Biochemist: The target is a bacterial J domain-containing protein: MSQRDYYEVLEVSKNANEAELKKAYRQKALKFHPDKNPGDQKAEEKFKEASEAYDVLKDSEKRQIYDQFGHDGLKGRGFNGFSGFR

The starting nanobody, numbered sequentially, is: QVQLQESGGGLVQAGGSLRLSCAASGQTFSLKDMGWFRQAPGKEREFVALIDWREGDTYYADSVQGRFTISRDNAETTVYLQMNSLKPEDTAVYYCAAALNDYFIQPDGVNYWGQGTQVTVSS

The two are predicted to dock like this:
Amino acid sequence: MSQRDYYEVLEVSKNANEAELKKAYRQKALKFHPDKNPGDQKAEEKFKEASEAYDVLKDSEKRQIYDQFGHDGLKGRGFNGFSGFR
Amino acid sequence: QVQLQESGGGLVQAGGSLRLSCAASGQTFSLKDMGWFRQAPGKEREFVALIDWREGDTYYADSVQGRFTISRDNAETTVYLQMNSLKPEDTAVYYCAAALNDYFIQPDGVNYWGQGTQVTVSS
């Protein structure tokens, strides 16, 4: 099943720089943080989704692969797309 | 390696103010974020505020937005938390925290913790 576009997840331009990506990620992480949304499975999913998007887009190697080949390119190169802390 | 030292905690009546300080020492040039968490009795440690060293942007938990202000000393690696309009529910041990990464908001993303300072807000 297809994942959402990471740029759409963070609501940033495809040309977003590191500072813009970081700011967008932090806004999403605060909005959907488990402390504010206890037991909310949708919020938990959005929190993980934002963390995954940021983890890929902040890393220049992963971002380059993603921009060229999408989610499937990350999987084919051994990147599973998730490294969140929860 | 970084060491964090908090100060400024204490007892205050509801509606009052306190200012916490946290001085960082050691290899502080690699820090990306500094800020504060708190832990009330019987609760998990929760995010309060952070300041991004490079961009200077500040972020707050909703429960403290508009009442707390995080700031830094430009000349030294010191952060302050100005806590205004304090409520009994702000009672907690406040921990200074610092991160070498962008994941400060999560406790697992923090690289260095202070020892904590008690803030008690009486009704």
């Amino acid at each position: 099943m297809s994942q959402r576009d990471y740029y759409e997840v963070l609501e940033v331009s495809k040309n977003a720089n590191e500072a813009e990506l970081k700011k967008a990620y932090r806004q999403k992480a605060l909005k959907f943080h488990p402390d504010k949304n206890p037991g909310d499975q949708k919020a938990e999913e959005k929190f993980k989704e934002a963390s995954e998007a940021y983890d890929v887009l902040k890393d220049s190697e992963k971002r380059q692969i993603y921009d060229q080949f999408g989610h499937d390119g990350l999987k084919g190169r051994g990147f599973n797309g998730f490294s969140g802390f929860r | 390696q970084v060491q964090l030292q908090e100060s400024g905690g204490g007892l205050v009546q509801a509606g009052g103010s306190l200012r916490l300080s946290c001085a960082a020492s050691g290899q502080t040039f690699s820090l990306k974020d500094m800020g504060w968490f708190r832990q009330a009795p019987g609760k998990e440690r929760e995010f309060v505020a952070l300041i991004d060293w490079r961009e200077g942007d500040t972020y707050y938990a909703d429960s403290v937005q508009g009442r707390f202000t995080i700031s830094r000393d430009n000349a030294e690696t010191t952060v302050y938390l100005q806590m205004n309009s304090l409520k009994p529910e702000d009672t907690a041990v406040y921990y200074c925290a610092a991160a070498l990464n962008d994941y400060f908001i999560q406790p697992d993303g923090v690289n260095y913790w202070g020892q904590g300072t008690q803030v008690t807000v009486s009704s």

Structural biologist: All the structures and binding outcomes here are computed predictions, not measurements.

Biochemist: Will D33Q, in CDR1, let the binder engage the target more strongly?

Structural biologist: No, less strongly, by prediction. The swap removes a negative charge, but neither the start nor the variant has a reliable pose, so contacts can't explain the loss.

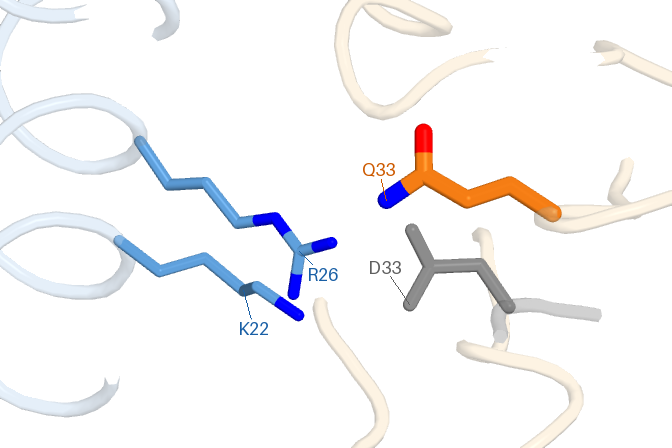
Binder swap D33Q near target K22 and R26, with the old side chain gray, the new one orange and target residues blue, as in all the close-ups. The close-ups each come from a single predicted structure, whose polar contacts are dashed; the text goes by what most predictions agree on, which may be fewer bonds.

Biochemist: Is D52H in CDR2, with D108G in CDR3, neutral for binding?

Structural biologist: No, it's predicted to be detrimental. Two acidic side chains go at once, and with the pose still uncertain I can't blame either.

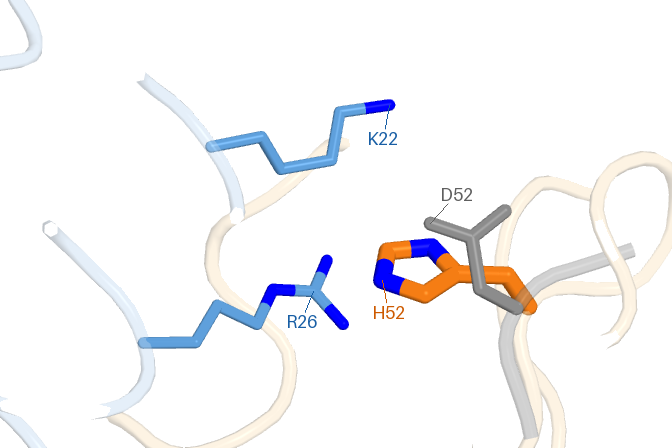
D52H beside target K22 and R26.

Biochemist: After I105R, in CDR3, does the binder attach better?

Structural biologist: No, it's expected to attach less well. A branched hydrocarbon becomes a long, positively charged side chain, and no dependable pose emerges.

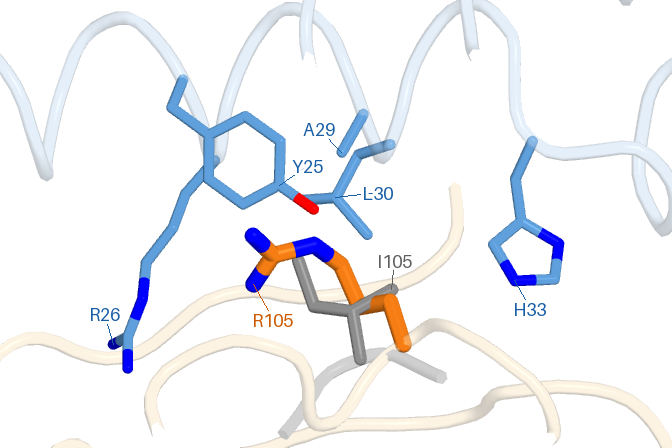
I105R with target Y25, R26, A29, L30 and H33.

Biochemist: Would R54Y in CDR2, with Y103S in CDR3, be a gain or a loss?

Structural biologist: A predicted loss. CDR2 trades a charge for a ring while CDR3 gives up a ring, but the binder's placement is too uncertain to say which matters.

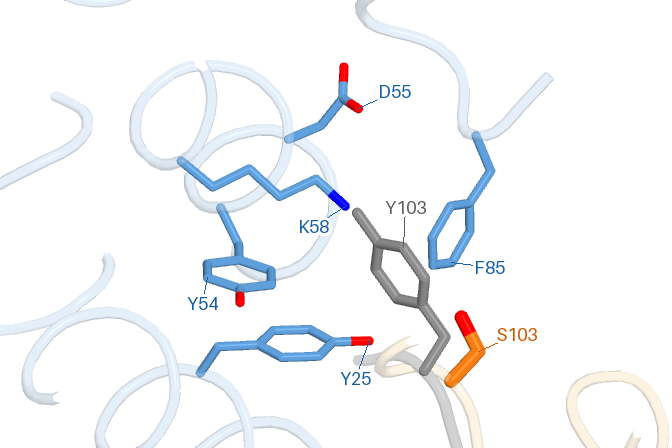
Y103S with target Y25, Y54, D55, K58 and F85.

Biochemist: Is Y59K in CDR2, with I105L, likely to strengthen binding?

Structural biologist: No, the model suggests it weakens it. Lysine replaces an aromatic face with a charge, while leucine only moves a branch point. Again there are no trustworthy contacts to read.

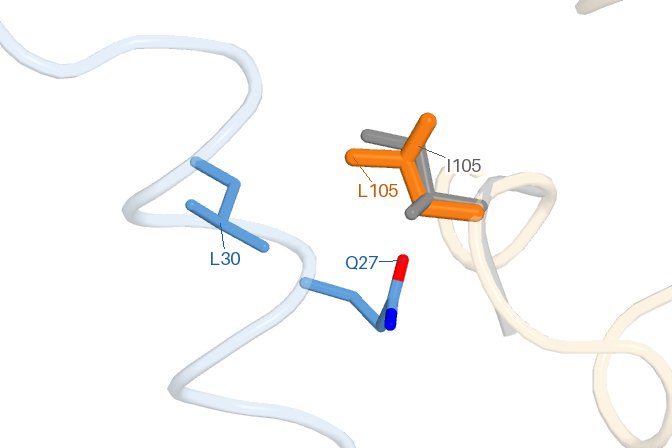
I105L near target Q27 and L30, with the old binder laid onto the new pose.

Biochemist: How does L50Y in CDR2, with Y103H, change affinity?

Structural biologist: It's predicted to lower it. Position 50 gets bulkier and 103 gets a smaller, more polar ring, without settling the pose. The start remains the running best.

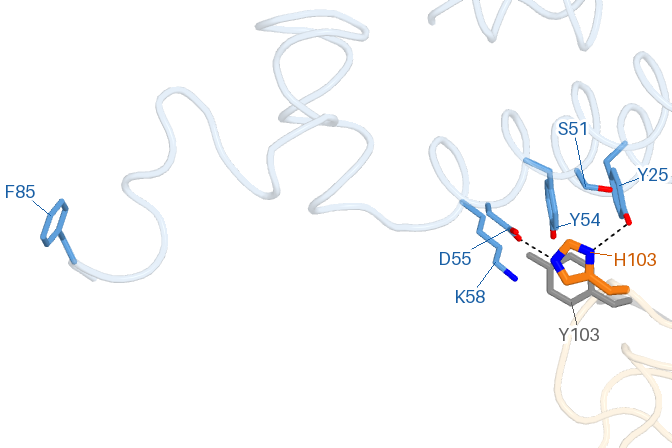
Y103H with target Y25, S51, Y54, D55, K58 and F85.

Biochemist: Will W53L in CDR2, with I105M, make the binder engage more strongly?

Structural biologist: Yes, more strongly in the prediction, and both swaps carry forward. A credible pose now appears. Binder M105 lies against target R26, A29 and L30, with a backbone hydrogen bond to H33, while binder L53 makes no consistent contact. Flexible, unbranched methionine may fit that largely nonpolar helix surface well, though removing the bulky tryptophan could also help.

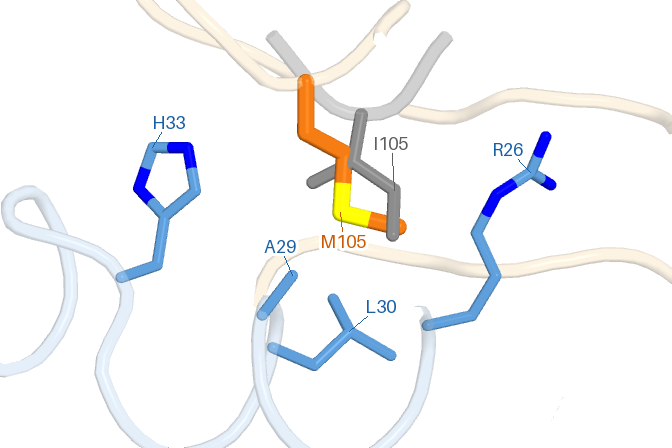
I105M with target R26, A29, L30 and H33.

Biochemist: Is D52Y with D108S a neutral change?

Structural biologist: No, it's computed to be severely detrimental. In the running best, binder D52 forms a salt bridge with target K22, and binder D108 hydrogen-bonds to the backbone of target R86. The variant loses both carboxylates and has no reliable pose. Tyrosine can't supply the charge that pairs with lysine, which is a plausible cause.

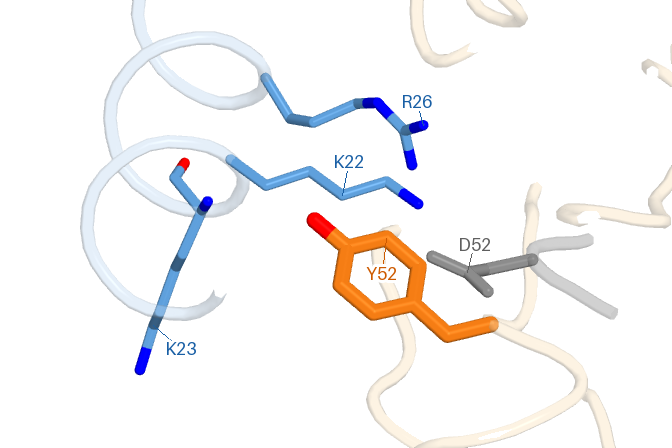
D52Y with target K22, K23 and R26.

Biochemist: After Y103L and Q106N, both in CDR3, does the binder attach better?

Structural biologist: No, less well in the model. Binder Y103 rests against target Y25, Y54, K58 and F85 and hydrogen-bonds to D55. Binder Q106 hydrogen-bonds to target Y25 and S51 and touches target F47 and F85. With both shortened, the pose becomes uncertain, perhaps because leucine can't replace a flat ring among those aromatics.

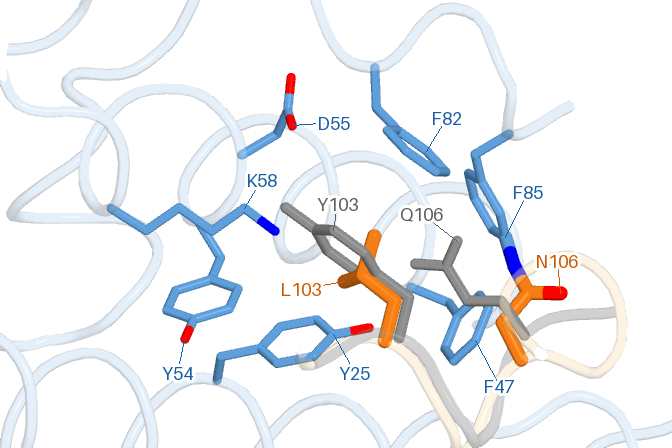
Y103L and Q106N with target Y25, F47, Y54, D55, K58, F82 and F85.

Biochemist: Would Y59I with Y103R be a gain or a loss?

Structural biologist: A loss is predicted, and no convincing pose survives. Binder Y59 covers target R26 and L30, and isoleucine offers less surface for that. Arginine at 103 would bring positive charge near target K58. Either could be responsible.

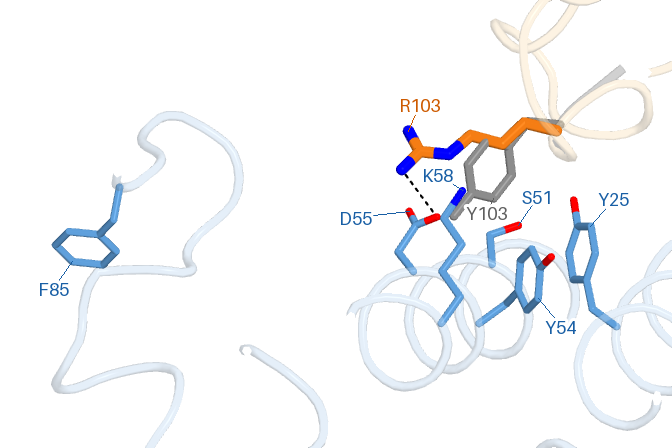
Y103R with target Y25, S51, Y54, D55, K58 and F85.

Biochemist: Is D33N likely to strengthen binding?

Structural biologist: No, it's expected to weaken it. Binder D33 forms a salt bridge with target R26, and with asparagine the pose is no longer dependable. Since the shape hardly changes, this lone swap points to the negative charge.

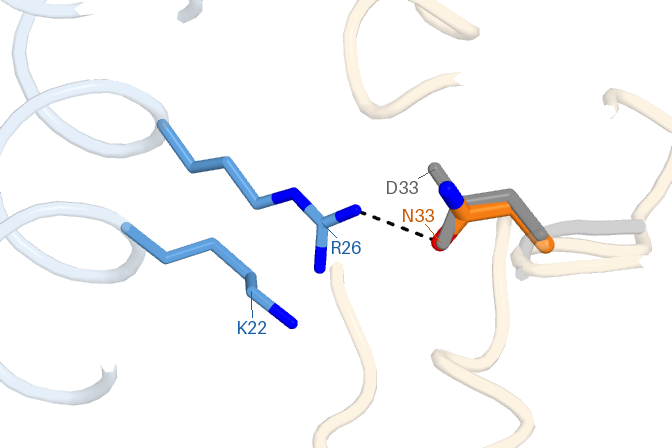
D33N beside target K22 and R26.

Biochemist: How does K32N in CDR1, with Q106D, change affinity?

Structural biologist: It raises predicted affinity greatly, and this becomes the running best. Binder K32 has no consistent contact, whereas N32 grazes target K22 and R26. At 106, aspartate gives up glutamine's hydrogen bonds to target Y25 and S51 but stays against F85, and binder Y103 gains contact with target F82 and G84. Both swaps make the binder more negative, which may suit this basic surface, but I can't divide the credit.

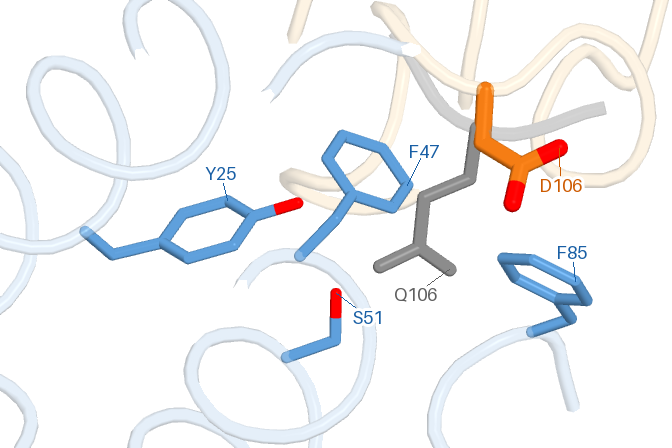
Q106D with target Y25, F47, S51 and F85.

Biochemist: Will F104L, in CDR3, let the binder engage more strongly?

Structural biologist: Yes, more strongly by prediction, so L104 joins the running best. Neither side chain touches the target consistently, so the effect is presumably indirect. Binder E46 no longer sits close to target D35, which may ease repulsion between the two acids.

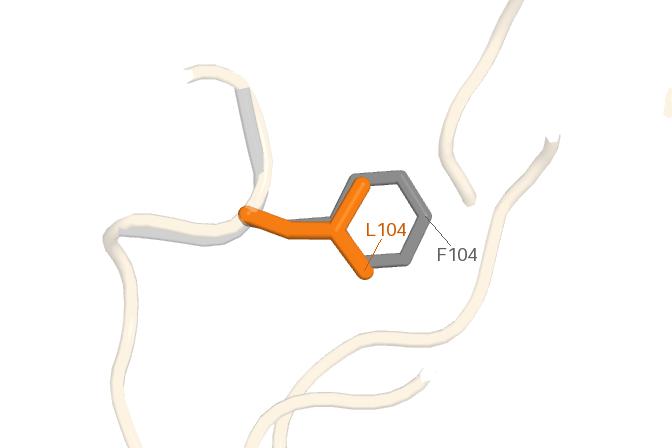
F104L, with no target residue close enough to draw.

Biochemist: Is M105L with G109V, both in CDR3, neutral?

Structural biologist: No, it's strongly detrimental in the model. Leucine keeps methionine's contacts and adds packing against target H33, and valine presses on target F85, which glycine only brushes. But binder Y103 loses target F82 and G84, a backbone hydrogen bond between binder D102 and target R26 goes, and binder E46 nears target D35 again. Better local packing may come at the price of shifting the loop.

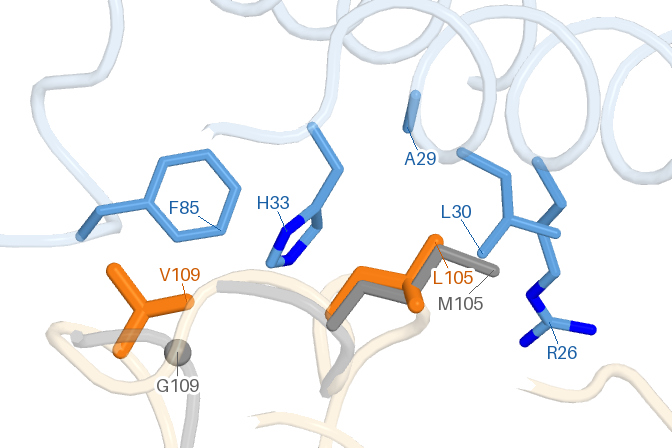
M105L and G109V with target R26, A29, L30, H33 and F85.

Biochemist: After R54D and Y103F, does the binder attach better?

Structural biologist: No, it's predicted to attach less well. Binder R54 just reaches target K22, and aspartate finds no steady partner, so the added negative charge goes unpaired. Phenylalanine at 103 keeps most of tyrosine's neighbours, losing target G84 and gaining D55 and K58. The missing hydroxyl may matter, but the swaps aren't separated.

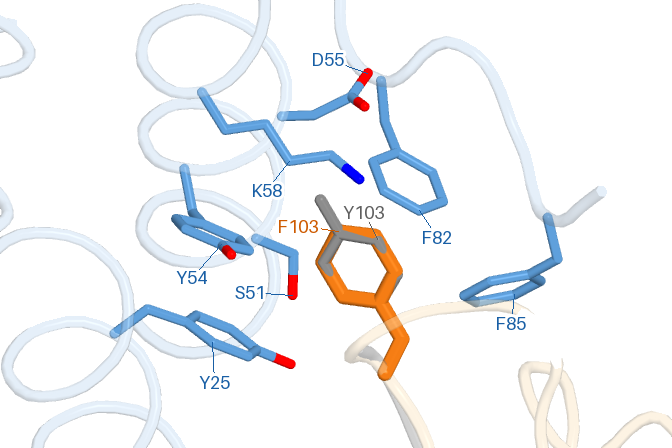
Y103F with target Y25, S51, Y54, D55, K58, F82 and F85.

Biochemist: Would G109K alone be a gain or a loss?

Structural biologist: A computed loss. Glycine's light touch on target F85 gives way to lysine's glancing contacts with G84 and R86. Binder Y103 loses target F82 and G84, and binder D108 loses F85. Valine at 109 accompanies the same losses at Y103, so I infer that the loop needs glycine's smallness or flexibility.

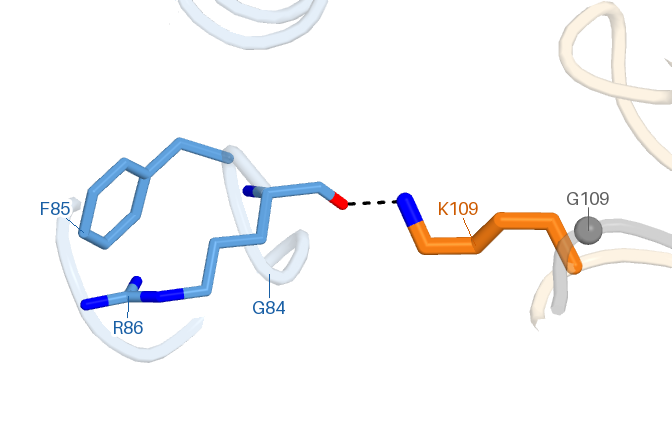
G109K with target G84, F85 and R86.

Biochemist: Is D33E with D108S likely to strengthen binding?

Structural biologist: No, the prediction is weaker binding. Glutamate keeps the salt bridge to target R26, and serine still touches target F85. Around target R26, binder D52 gains packing and binder D102 loses its backbone hydrogen bond. The longer acid or the lost charge at 108 could be the cost, but these contacts don't settle it.

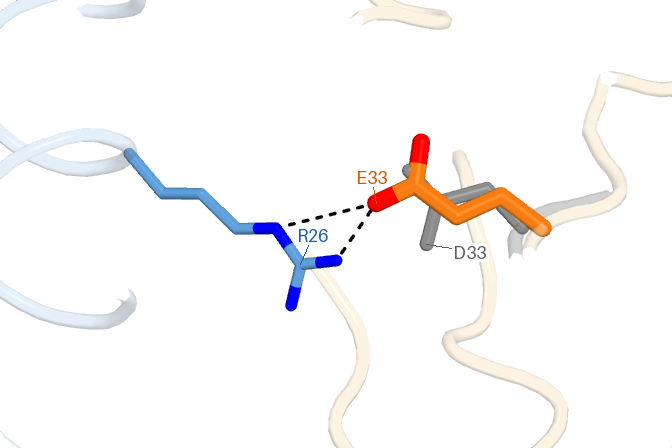
D33E beside target R26.

Biochemist: How does D52N with D108Y change affinity?

Structural biologist: It lowers modelled affinity sharply. Binder D52 bridges both K22 and R26 on the target, and neutral asparagine only skims them. Tyrosine at 108 keeps target F85 and adds R86, but binder Y103 loses target G84, and binder E46 crowds target D35. I suspect the lost salt bridges, although every swap at 52 comes with one at 108.

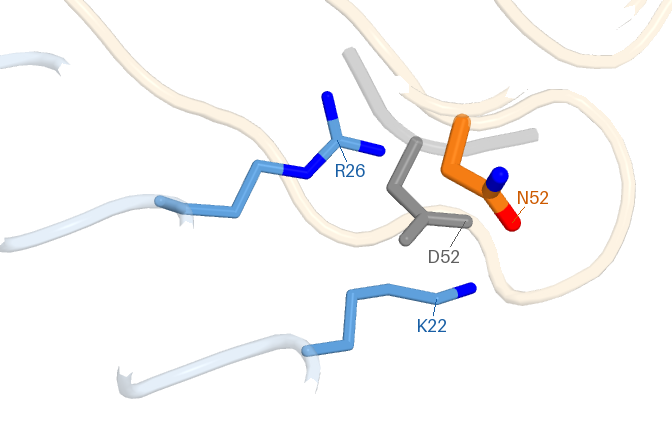
D52N beside target K22 and R26.

Biochemist: Will R54I let the binder engage more strongly?

Structural biologist: No, about as strongly in the prediction, and the running best stays. Arginine's marginal contact with target K22 disappears, and isoleucine makes no steady one. The backbone hydrogen bond between binder D102 and target R26 goes too, so losing it probably doesn't explain the earlier setbacks by itself.

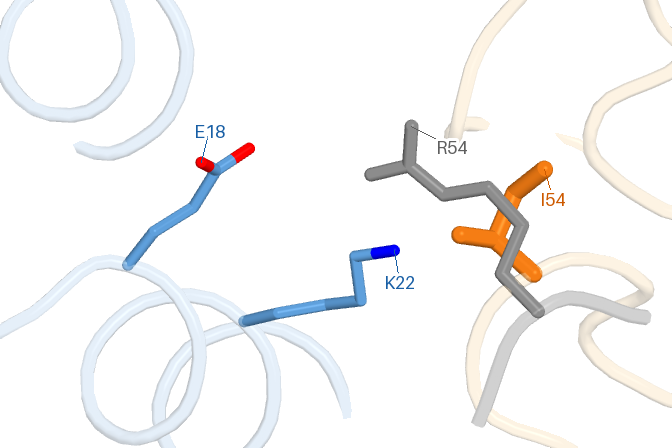
R54I with target E18 and K22.

Biochemist: Which design is best overall?

Structural biologist: The one carrying K32N, W53L, F104L, I105M and Q106D. It's predicted to bind far better than the start, with moderate confidence in its interface. Its sequence is: QVQLQESGGGLVQAGGSLRLSCAASGQTFSLNDMGWFRQAPGKEREFVALIDLREGDTYYADSVQGRFTISRDNAETTVYLQMNSLKPEDTAVYYCAAALNDYLMDPDGVNYWGQGTQVTVSS

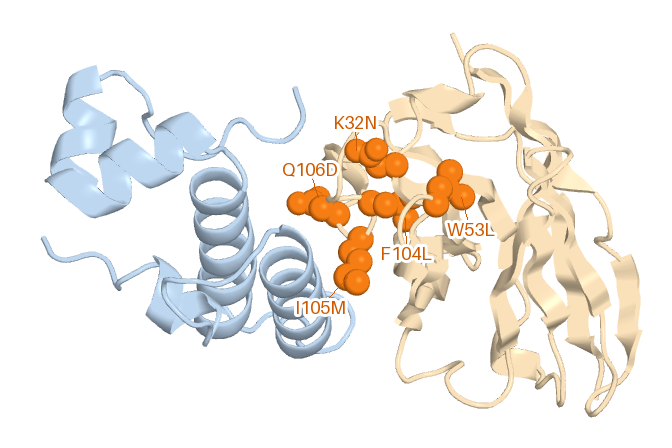
The final complex, with the target pale blue, the binder pale orange and side chains that differ from the start as orange spheres.

Biochemist: What does this target want from a binder?

Structural biologist: The predictions favor acids facing its basic helices. Binder D33 pairs with target R26, D52 with target K22 and R26, and D102 with target K22 and K58. Binder D62 adds a salt bridge to target loop residue K36. Of these, only D33 is tested alone, and D62 and D102 are never varied.

They also favor tyrosine at binder 103, among target Y25, S51, Y54, F82, G84 and F85, and methionine at 105, against target R26, A29 and L30. Binder Y59 and the binder's framework F47 also cover target L30, while binder D106 and D108 lie against target F85. Away from direct contact, leucine is preferred to phenylalanine at 104, and 54 tolerates isoleucine.

The predictions argue against neutralizing the paired acids, replacing the tyrosine at 103, putting a side chain on 109, or bringing binder E46 close to target D35. Extra contacts alone are no sign of a predicted gain, especially when they come with Y103 losing touch with the target's F82 to F85 loop.